Scientist: The target is the histidine utilization repressor from Enterobacteriaceae, possibly just one domain of it. The binder is a nanobody, numbered sequentially along its chain.

Target sequence: MYSSRSRSAPAPFYETVKQDICKKIADGVWQPHDRIPSEAELVAQYGFSRMTINRALRELTDEGWLVRLQGVGTFVAEPKRPVRAV

Starting nanobody: QVQLQESGGGLVQAGGSLRLSCAASGGISNIFSLAWFRQAPGKAREFAAGIMVSNGATDYEDSVKGRFTISRDNAKNTMYLQMNSLKPEDTAVYYCAANERYYYYDTGSDGLRMYWGKGTQVTVSS

Structure prediction before any mutation:
Amino acid sequence: MYSSRSRSAPAPFYETVKQDICKKIADGVWQPHDRIPSEAELVAQYGFSRMTINRALRELTDEGWLVRLQGVGTFVAEPKRPVRAV
Amino acid sequence: QVQLQESGGGLVQAGGSLRLSCAASGGISNIFSLAWFRQAPGKAREFAAGIMVSNGATDYEDSVKGRFTISRDNAKNTMYLQMNSLKPEDTAVYYCAANERYYYYDTGSDGLRMYWGKGTQVTVSS
Repeated sequence: MYSSRSRSAPAPFYETVKQDICKKIADGVWQPHDRIPSEAELVAQYGFSRMTINRALRELTDEGWLVRLQGVGTFVAEPKRPVRAV
Repeated sequence: QVQLQESGGGLVQAGGSLRLSCAASGGISNIFSLAWFRQAPGKAREFAAGIMVSNGATDYEDSVKGRFTISRDNAKNTMYLQMNSLKPEDTAVYYCAANERYYYYDTGSDGLRMYWGKGTQVTVSS
């Protein structure tokens, strides 16, 4: 019998936030360089904890959807080119 | 239109417990999450606890984690907040909130709408 690792799986809350933000960007509701709502505003809009919102924003930033400027805000990233000139 | 009514607030001594209730009525078929927010005097309203309708997963603000438990009774369309080990800093108006996801057919996009109750006062004396 193996021990379960699923207990460390992400809460469904943060995935919901990520999907919604990606959809708004993909649909053009938010344009590159637009400032998205703050963590506090997103907490109020979703009814999720600050930790959950922070995780969603951190993952989207790591994935290239957002740019976080500490103390300033979170912004929609420029679309990445399909092929980089290296 | 979703309507939310909180109850169960009151005065309690530090270390005590209260259980808040939130009864929901109206068109609640698209509600995907429920939450409790609180607003202390002179402060912004802040998240306390939330629960996903689809699977019952819960989320808590760090300041209440381990002391508060959110739950719901699907048969009664009622959400609860069990508050234990209460502290004076828990004194606030507590609001029940419901998050509706809706779809704009003309744009093909989703939107969020949060419905709020009128609030119930919780006062924790030292």

Where does it sit?

Colleague: The structures and binding effects are all computational predictions, with no experimental measurements behind them. The nanobody covers the target's V43 to S49, where a helix runs into a loop, and reaches the target's helical F13, D20 and T52. All three CDRs take part, along with framework residues F37 and F47.

Scientist: Calling the best design so far the parent, would the N99R variant bind better or worse than it?

Colleague: Far worse, by prediction. The binder's N99, in CDR3, hydrogen-bonds to the backbone of target Q45 and Y46 and rests against Y46. With arginine, no reliable pose emerges. A short amide probably fits against that backbone where a long, charged chain cannot.

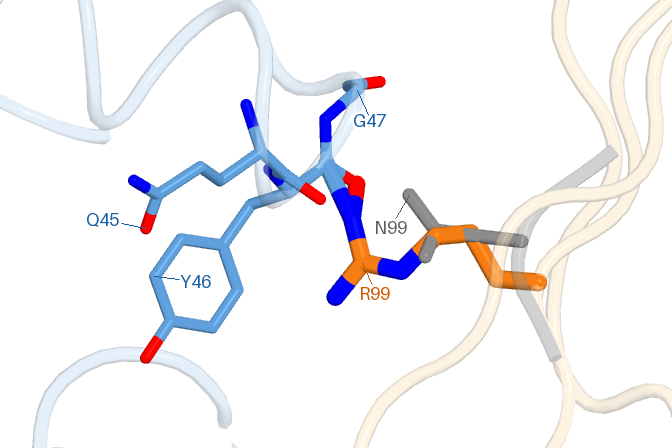
Binder mutation N99R near target Q45, Y46 and G47, with the old side chain gray, the new one orange and target residues blue. Throughout, dashed lines are the polar contacts of just the one model drawn; some don't hold up in repeat predictions, and the text doesn't count them.

Scientist: What is the expected effect of D59S?

Colleague: It is expected to diminish binding greatly. D59, in CDR2, hydrogen-bonds to target S49 and T52 and lies against F13. The variant cannot be placed with confidence. Serine is shorter and uncharged, so it presumably cannot bridge both hydroxyls as a carboxylate does.

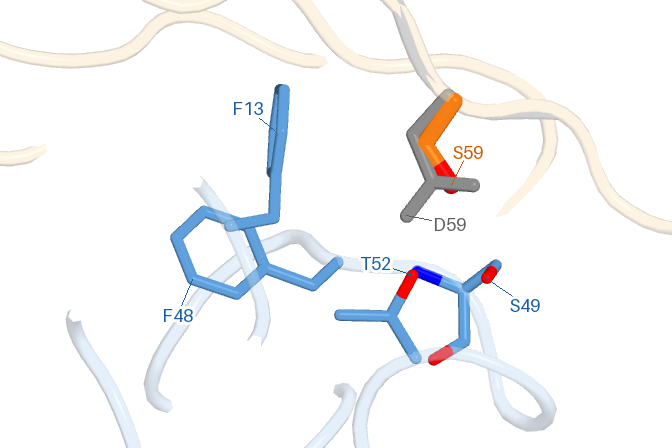
D59S overlaid on the parent's pose, with target F13, F48, S49 and T52.

Scientist: Does I51L/N99L/R101N lose affinity?

Colleague: Yes, a large loss is predicted, and the pose becomes uncertain. I51, in CDR2, only grazes target F13. But leucine cannot make N99's side-chain hydrogen bonds, and asparagine cannot replace the salt bridge from R101, in CDR3, to target D20. Either loss could matter.

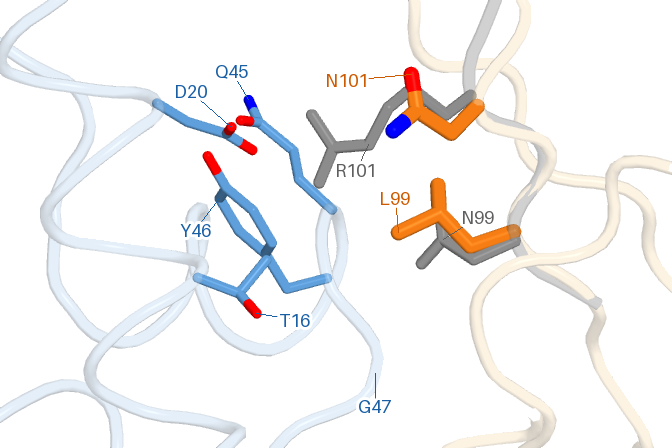
N99L and R101N overlaid on the parent's pose, with target D20, Q45 and Y46.

Scientist: Would I51Q tighten or loosen the grip?

Colleague: Neither, the prediction suggests. Glutamine brushes target F13 just as isoleucine does, and binder F32 picks up a contact with target Y46. Position 51 seems peripheral enough to accept a polar residue. The parent stays.

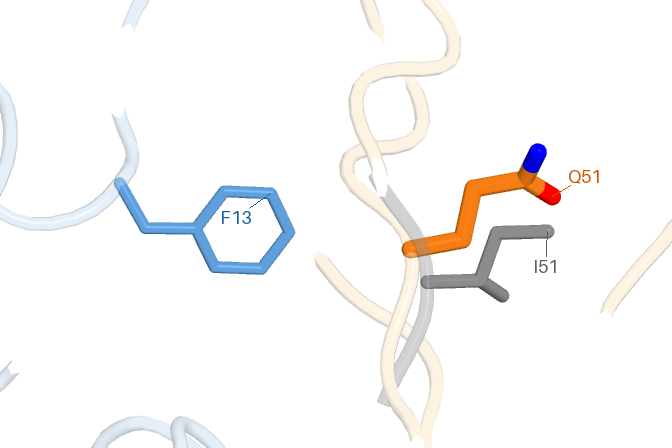
I51Q beside target F13.

Scientist: Is R101I/S109V/D110G a favorable change?

Colleague: No, it is computed to be strongly unfavorable, with no dependable pose. Within CDR3, S109 has no lasting target contact and D110 only skims target K23 and K24. Losing R101's salt bridge to D20 is the obvious suspect, although the three mutations are not separated.

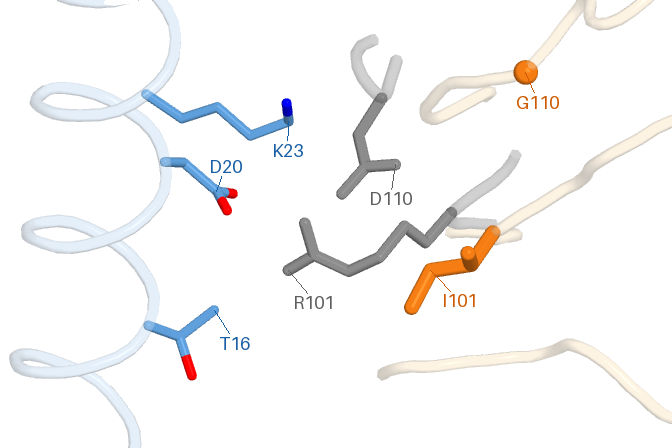
R101I and D110G overlaid on the parent's pose, with target T16, D20 and K23.

Scientist: Would L112M bind better or worse than the parent?

Colleague: About the same, as modelled. L112, in CDR3, leans on target Y46, and methionine keeps that contact while also reaching Q45. Either greasy side chain seems to serve against the ring, so leucine stays.

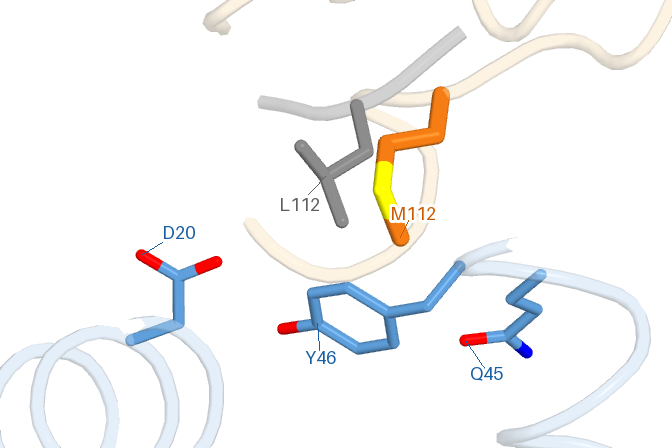
L112M with target D20, Q45 and Y46.

Scientist: What should we expect from F32K/N99F/L112V?

Colleague: Sharply diminished predicted binding, without a trustworthy pose. Lysine puts a charge where F32, in CDR1, meets target F48. Phenylalanine removes N99's hydrogen-bonding amide, and valine shortens the side chain facing target Y46. Any of these could contribute.

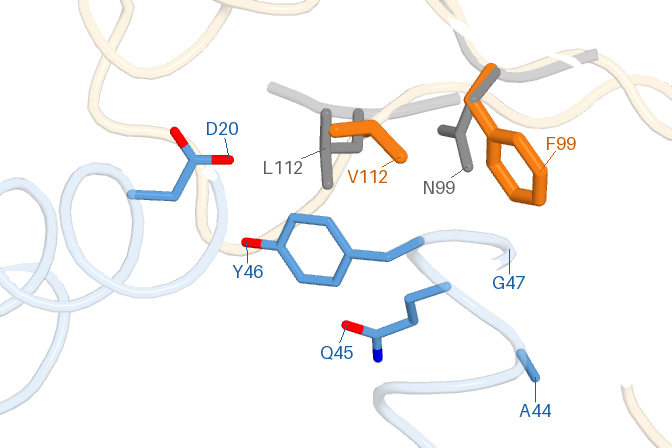
N99F and L112V overlaid on the parent's pose, with target Q45, Y46 and G47.

Scientist: Does Y104D lose affinity?

Colleague: No, it is predicted to gain affinity, and it becomes the parent. Neither tyrosine nor aspartate at this CDR3 position holds a steady target contact. Elsewhere, binder S109 now hydrogen-bonds to target K24 and touches V29, and binder M52 reaches target T16, while D59 gives up some contact with S49. The effect looks indirect, perhaps through how CDR3 settles.

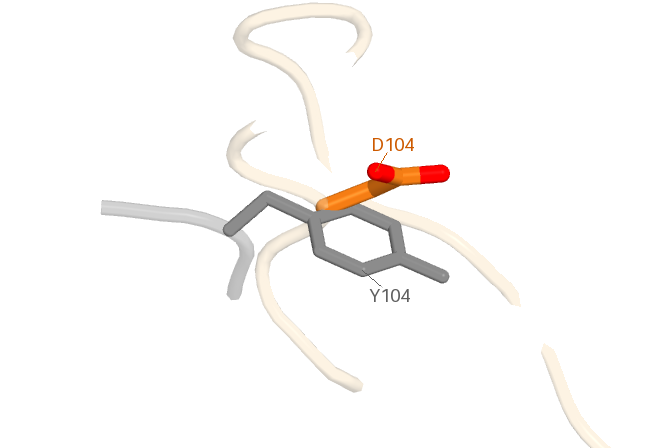
Y104D with the old binder overlaid on the new pose, and no target residue close enough to draw.

Scientist: Would G50E/I51L/T58E tighten or loosen the grip?

Colleague: Loosen it, according to the prediction. These CDR2 positions all lightly touch target F13 in the parent. The variant adopts a different pose, where E50 hydrogen-bonds to S4 near the target's N-terminus, and L51 and E58 have no stable contact. Glutamate may not fit where glycine sits, and new hydrogen bonds in another pose need not make up for that.

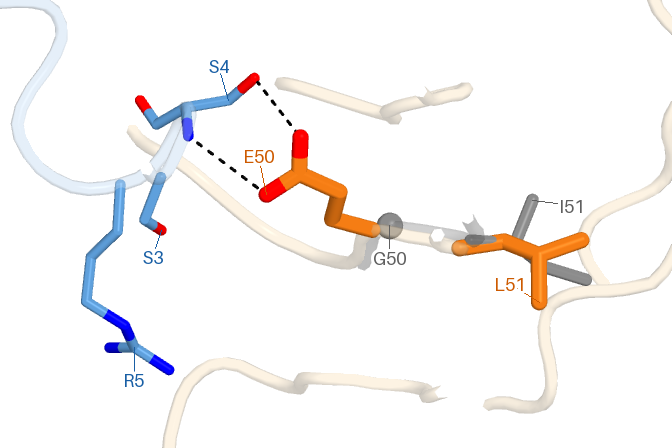
G50E and I51L with the old binder overlaid on the new pose, near target S3, S4 and R5.

Scientist: Is M52R favorable?

Colleague: No, it is modelled as unfavorable. M52, in CDR2, nestles against target F13, T16 and F48. Arginine keeps F13 and hydrogen-bonds to T16, but leaves F48. Binder S109 also loses target V29, and M114 loses G47, while F32, S33 and F37 gain contacts. In this parent, the exchange apparently does not pay.

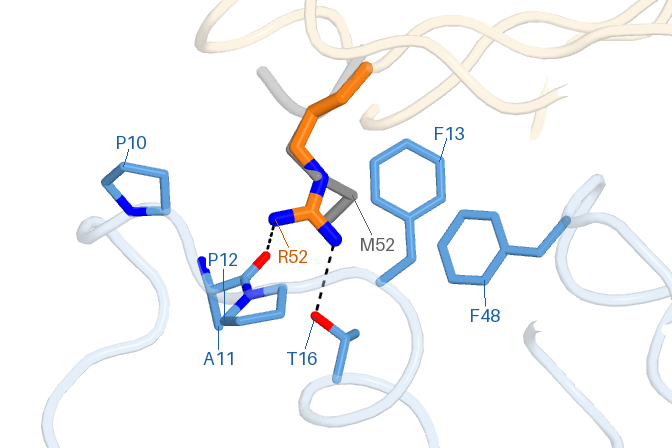
M52R with target F13, T16 and F48.

Scientist: Would D110G bind better or worse?

Colleague: Worse, in the prediction. In the current parent, D110's backbone hydrogen-bonds to target K24. With glycine that bond disappears, as do neighboring S109's contacts with K24 and V29, although D59 regains its bond to the S49 backbone. Lost charge or added flexibility could be responsible.

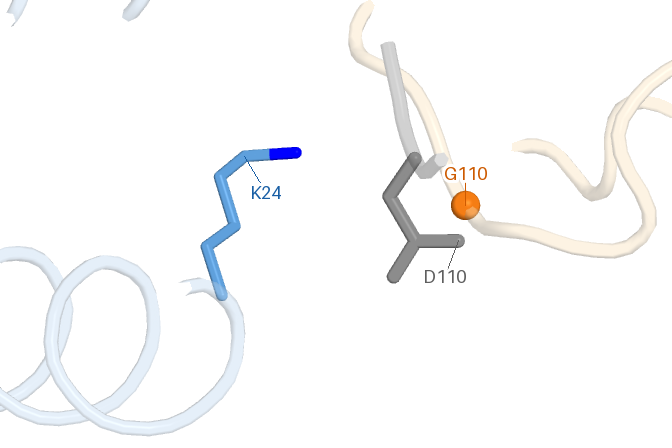
D110G beside target K24.

Scientist: What is the expected effect of D110N?

Colleague: It is expected to diminish binding. Asparagine keeps the backbone bond to target K24, and D59 again recovers its S49 backbone bond, so the contacts do not explain the drop. Since the shape is similar, I infer that the negative charge helps near target K23 and K24.

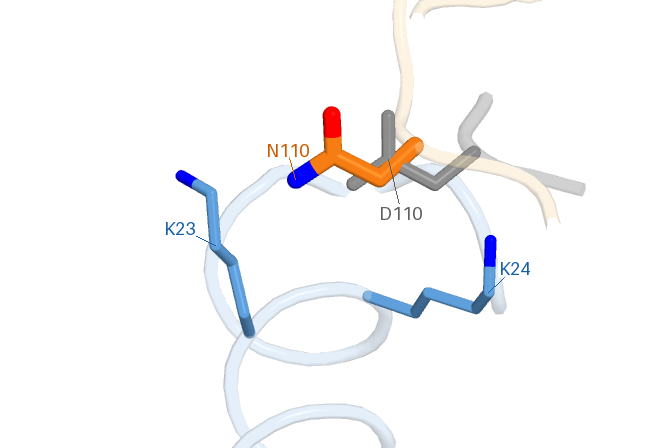
D110N with target K23 and K24.

Scientist: Does G50N/R101V/L112G lose affinity?

Colleague: Yes, the predicted loss is large, and no convincing pose remains. The variant adds bulk at G50 near target F13, removes the salt bridge to D20, and strips away the side chain covering Q45 and Y46. The cost cannot be assigned to one mutation.

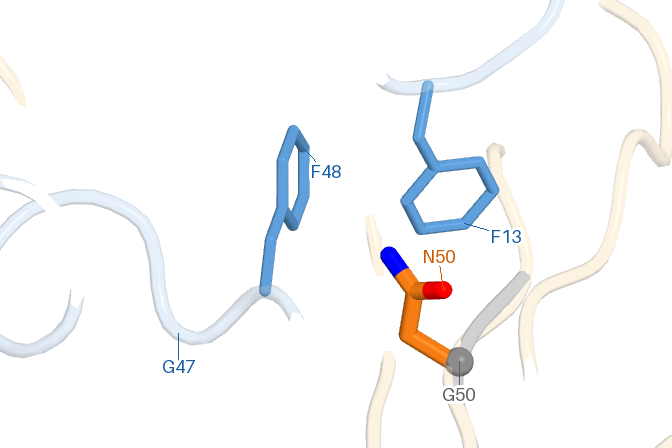
G50N overlaid on the parent's pose, with target F13, G47 and F48.

Scientist: Would S33V/L34M/M52R tighten or loosen the grip?

Colleague: Tighten it greatly, by prediction, making this the new parent. In CDR1, S33 hardly reaches target F48, whereas valine sits against both G47 and F48. Position 34 has no steady target contact either way. R52 exchanges F48 for hydrogen bonds to target T16 and the A11 backbone, keeping F13. Binder F32 and F37 also gain contacts with target F48, V43 and A44. Valine plausibly suits this nonpolar patch better than serine, but the mutations arrive together.

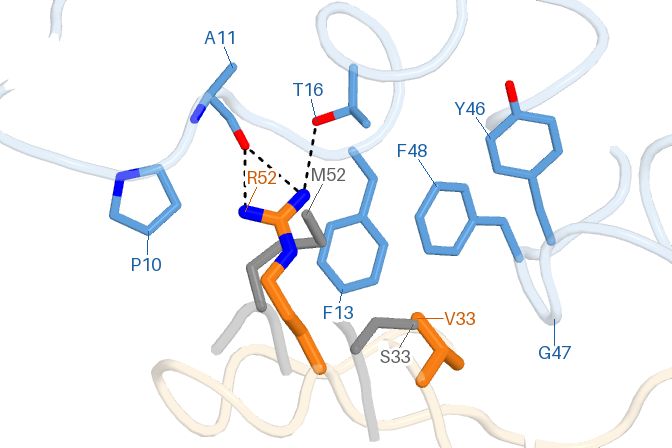
S33V and M52R with target A11, F13, T16, G47 and F48.

Scientist: Is D110Y a favorable change?

Colleague: No, it is computed to be unfavorable. Tyrosine preserves the backbone bond to target K24, so again the contacts offer no explanation. Glycine, asparagine and tyrosine all lack aspartate's charge, which fits the idea of attraction to the nearby lysines.

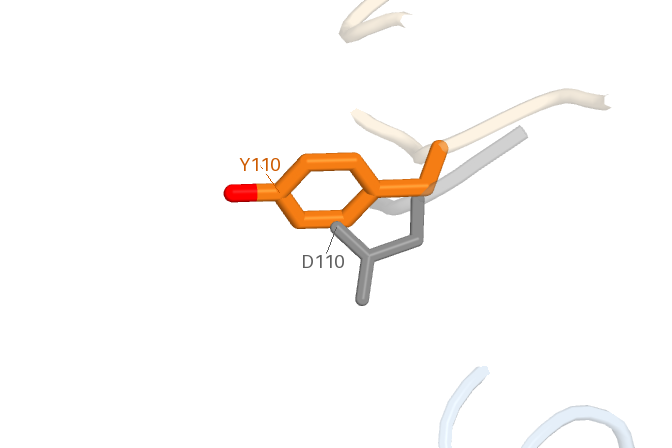
D110Y, with no target residue close enough to draw.

Scientist: Would G50Y bind better or worse than the parent?

Colleague: Far worse, as modelled. G50 now lies just within reach of target G47, and the tyrosine variant has no reliable pose. There is probably no room for a side chain here, which would also fit the variants carrying glutamate and asparagine.

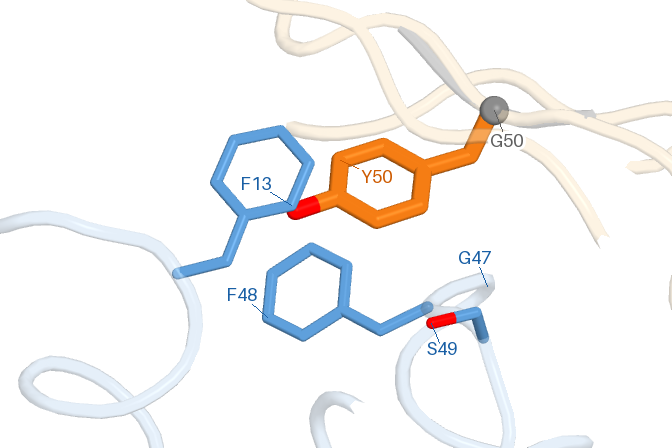
G50Y overlaid on the parent's pose, with target F13, G47, F48 and S49.

Scientist: What is the expected effect of R52M?

Colleague: Essentially no effect is expected, so arginine stays. Methionine gives up the hydrogen bonds to target A11 and T16, keeps F13 and regains F48. Binder F32 gains target T16, while L112 loses Q45. This suggests that the triple mutation's benefit comes from S33V, L34M or both, with valine the likelier source because it touches the target.

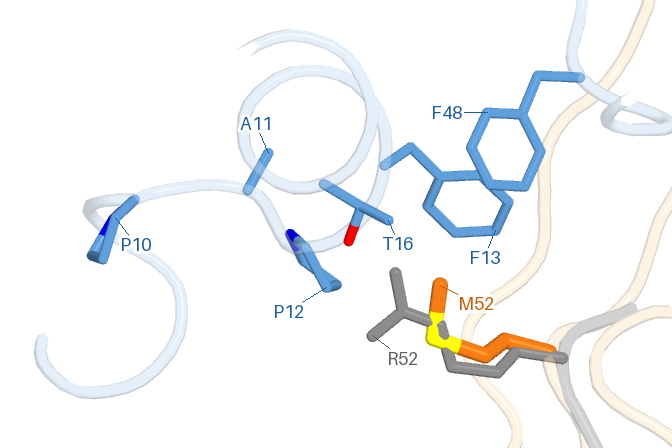
R52M with target A11, F13, T16 and F48.

Scientist: Does N99R lose affinity in this parent?

Colleague: Yes, a large loss is predicted here too. N99 still hydrogen-bonds to the backbone of target Q45 and Y46, and arginine again leaves the pose uncertain. The gains elsewhere do not seem to make this anchor dispensable.

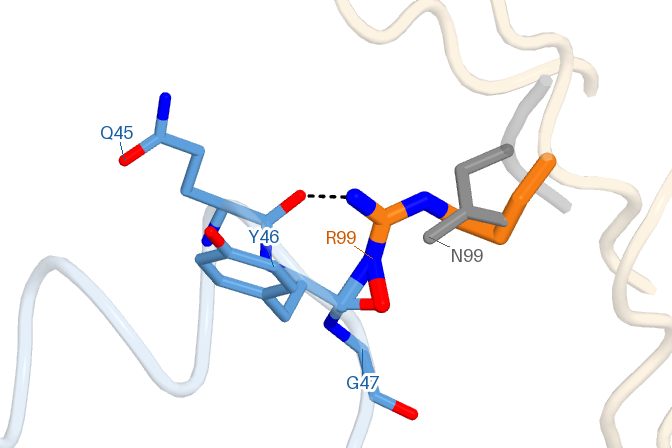
N99R with target Q45, Y46 and G47.

Scientist: Which design comes out best overall?

Colleague: The one carrying S33V/L34M/M52R/Y104D. It has a confidently modelled interface and is predicted to bind far better than the start.

Its sequence is: QVQLQESGGGLVQAGGSLRLSCAASGGISNIFVMAWFRQAPGKAREFAAGIRVSNGATDYEDSVKGRFTISRDNAKNTMYLQMNSLKPEDTAVYYCAANERYYDYDTGSDGLRMYWGKGTQVTVSS

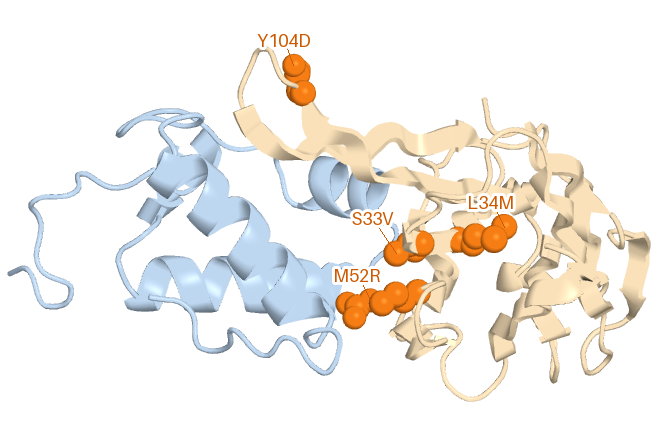
The final complex, with the target pale blue, the binder pale orange and side chains that differ from the start as orange spheres.

Scientist: So what does this target want from a binder?

Colleague: The predictions favor nonpolar cover over the target's V43 to F48, supplied by binder F32, V33, F37, F47 and L112, with methionine also acceptable at 112. Around that, they favor precisely sized polar anchors: N99 for the backbone of target Q45 and Y46, and D59 for S49 and T52. R101 opposite target D20 looks worth keeping, although it is never changed alone.

They also favor aspartate at binder 110, near the target's lysines, and at 104, apparently indirectly. Position 51 tolerates glutamine, and 52 takes arginine or methionine once V33 and M34 are present. The changes to avoid are bulk at G50, replacing N99, shortening D59 and removing the charge at D110.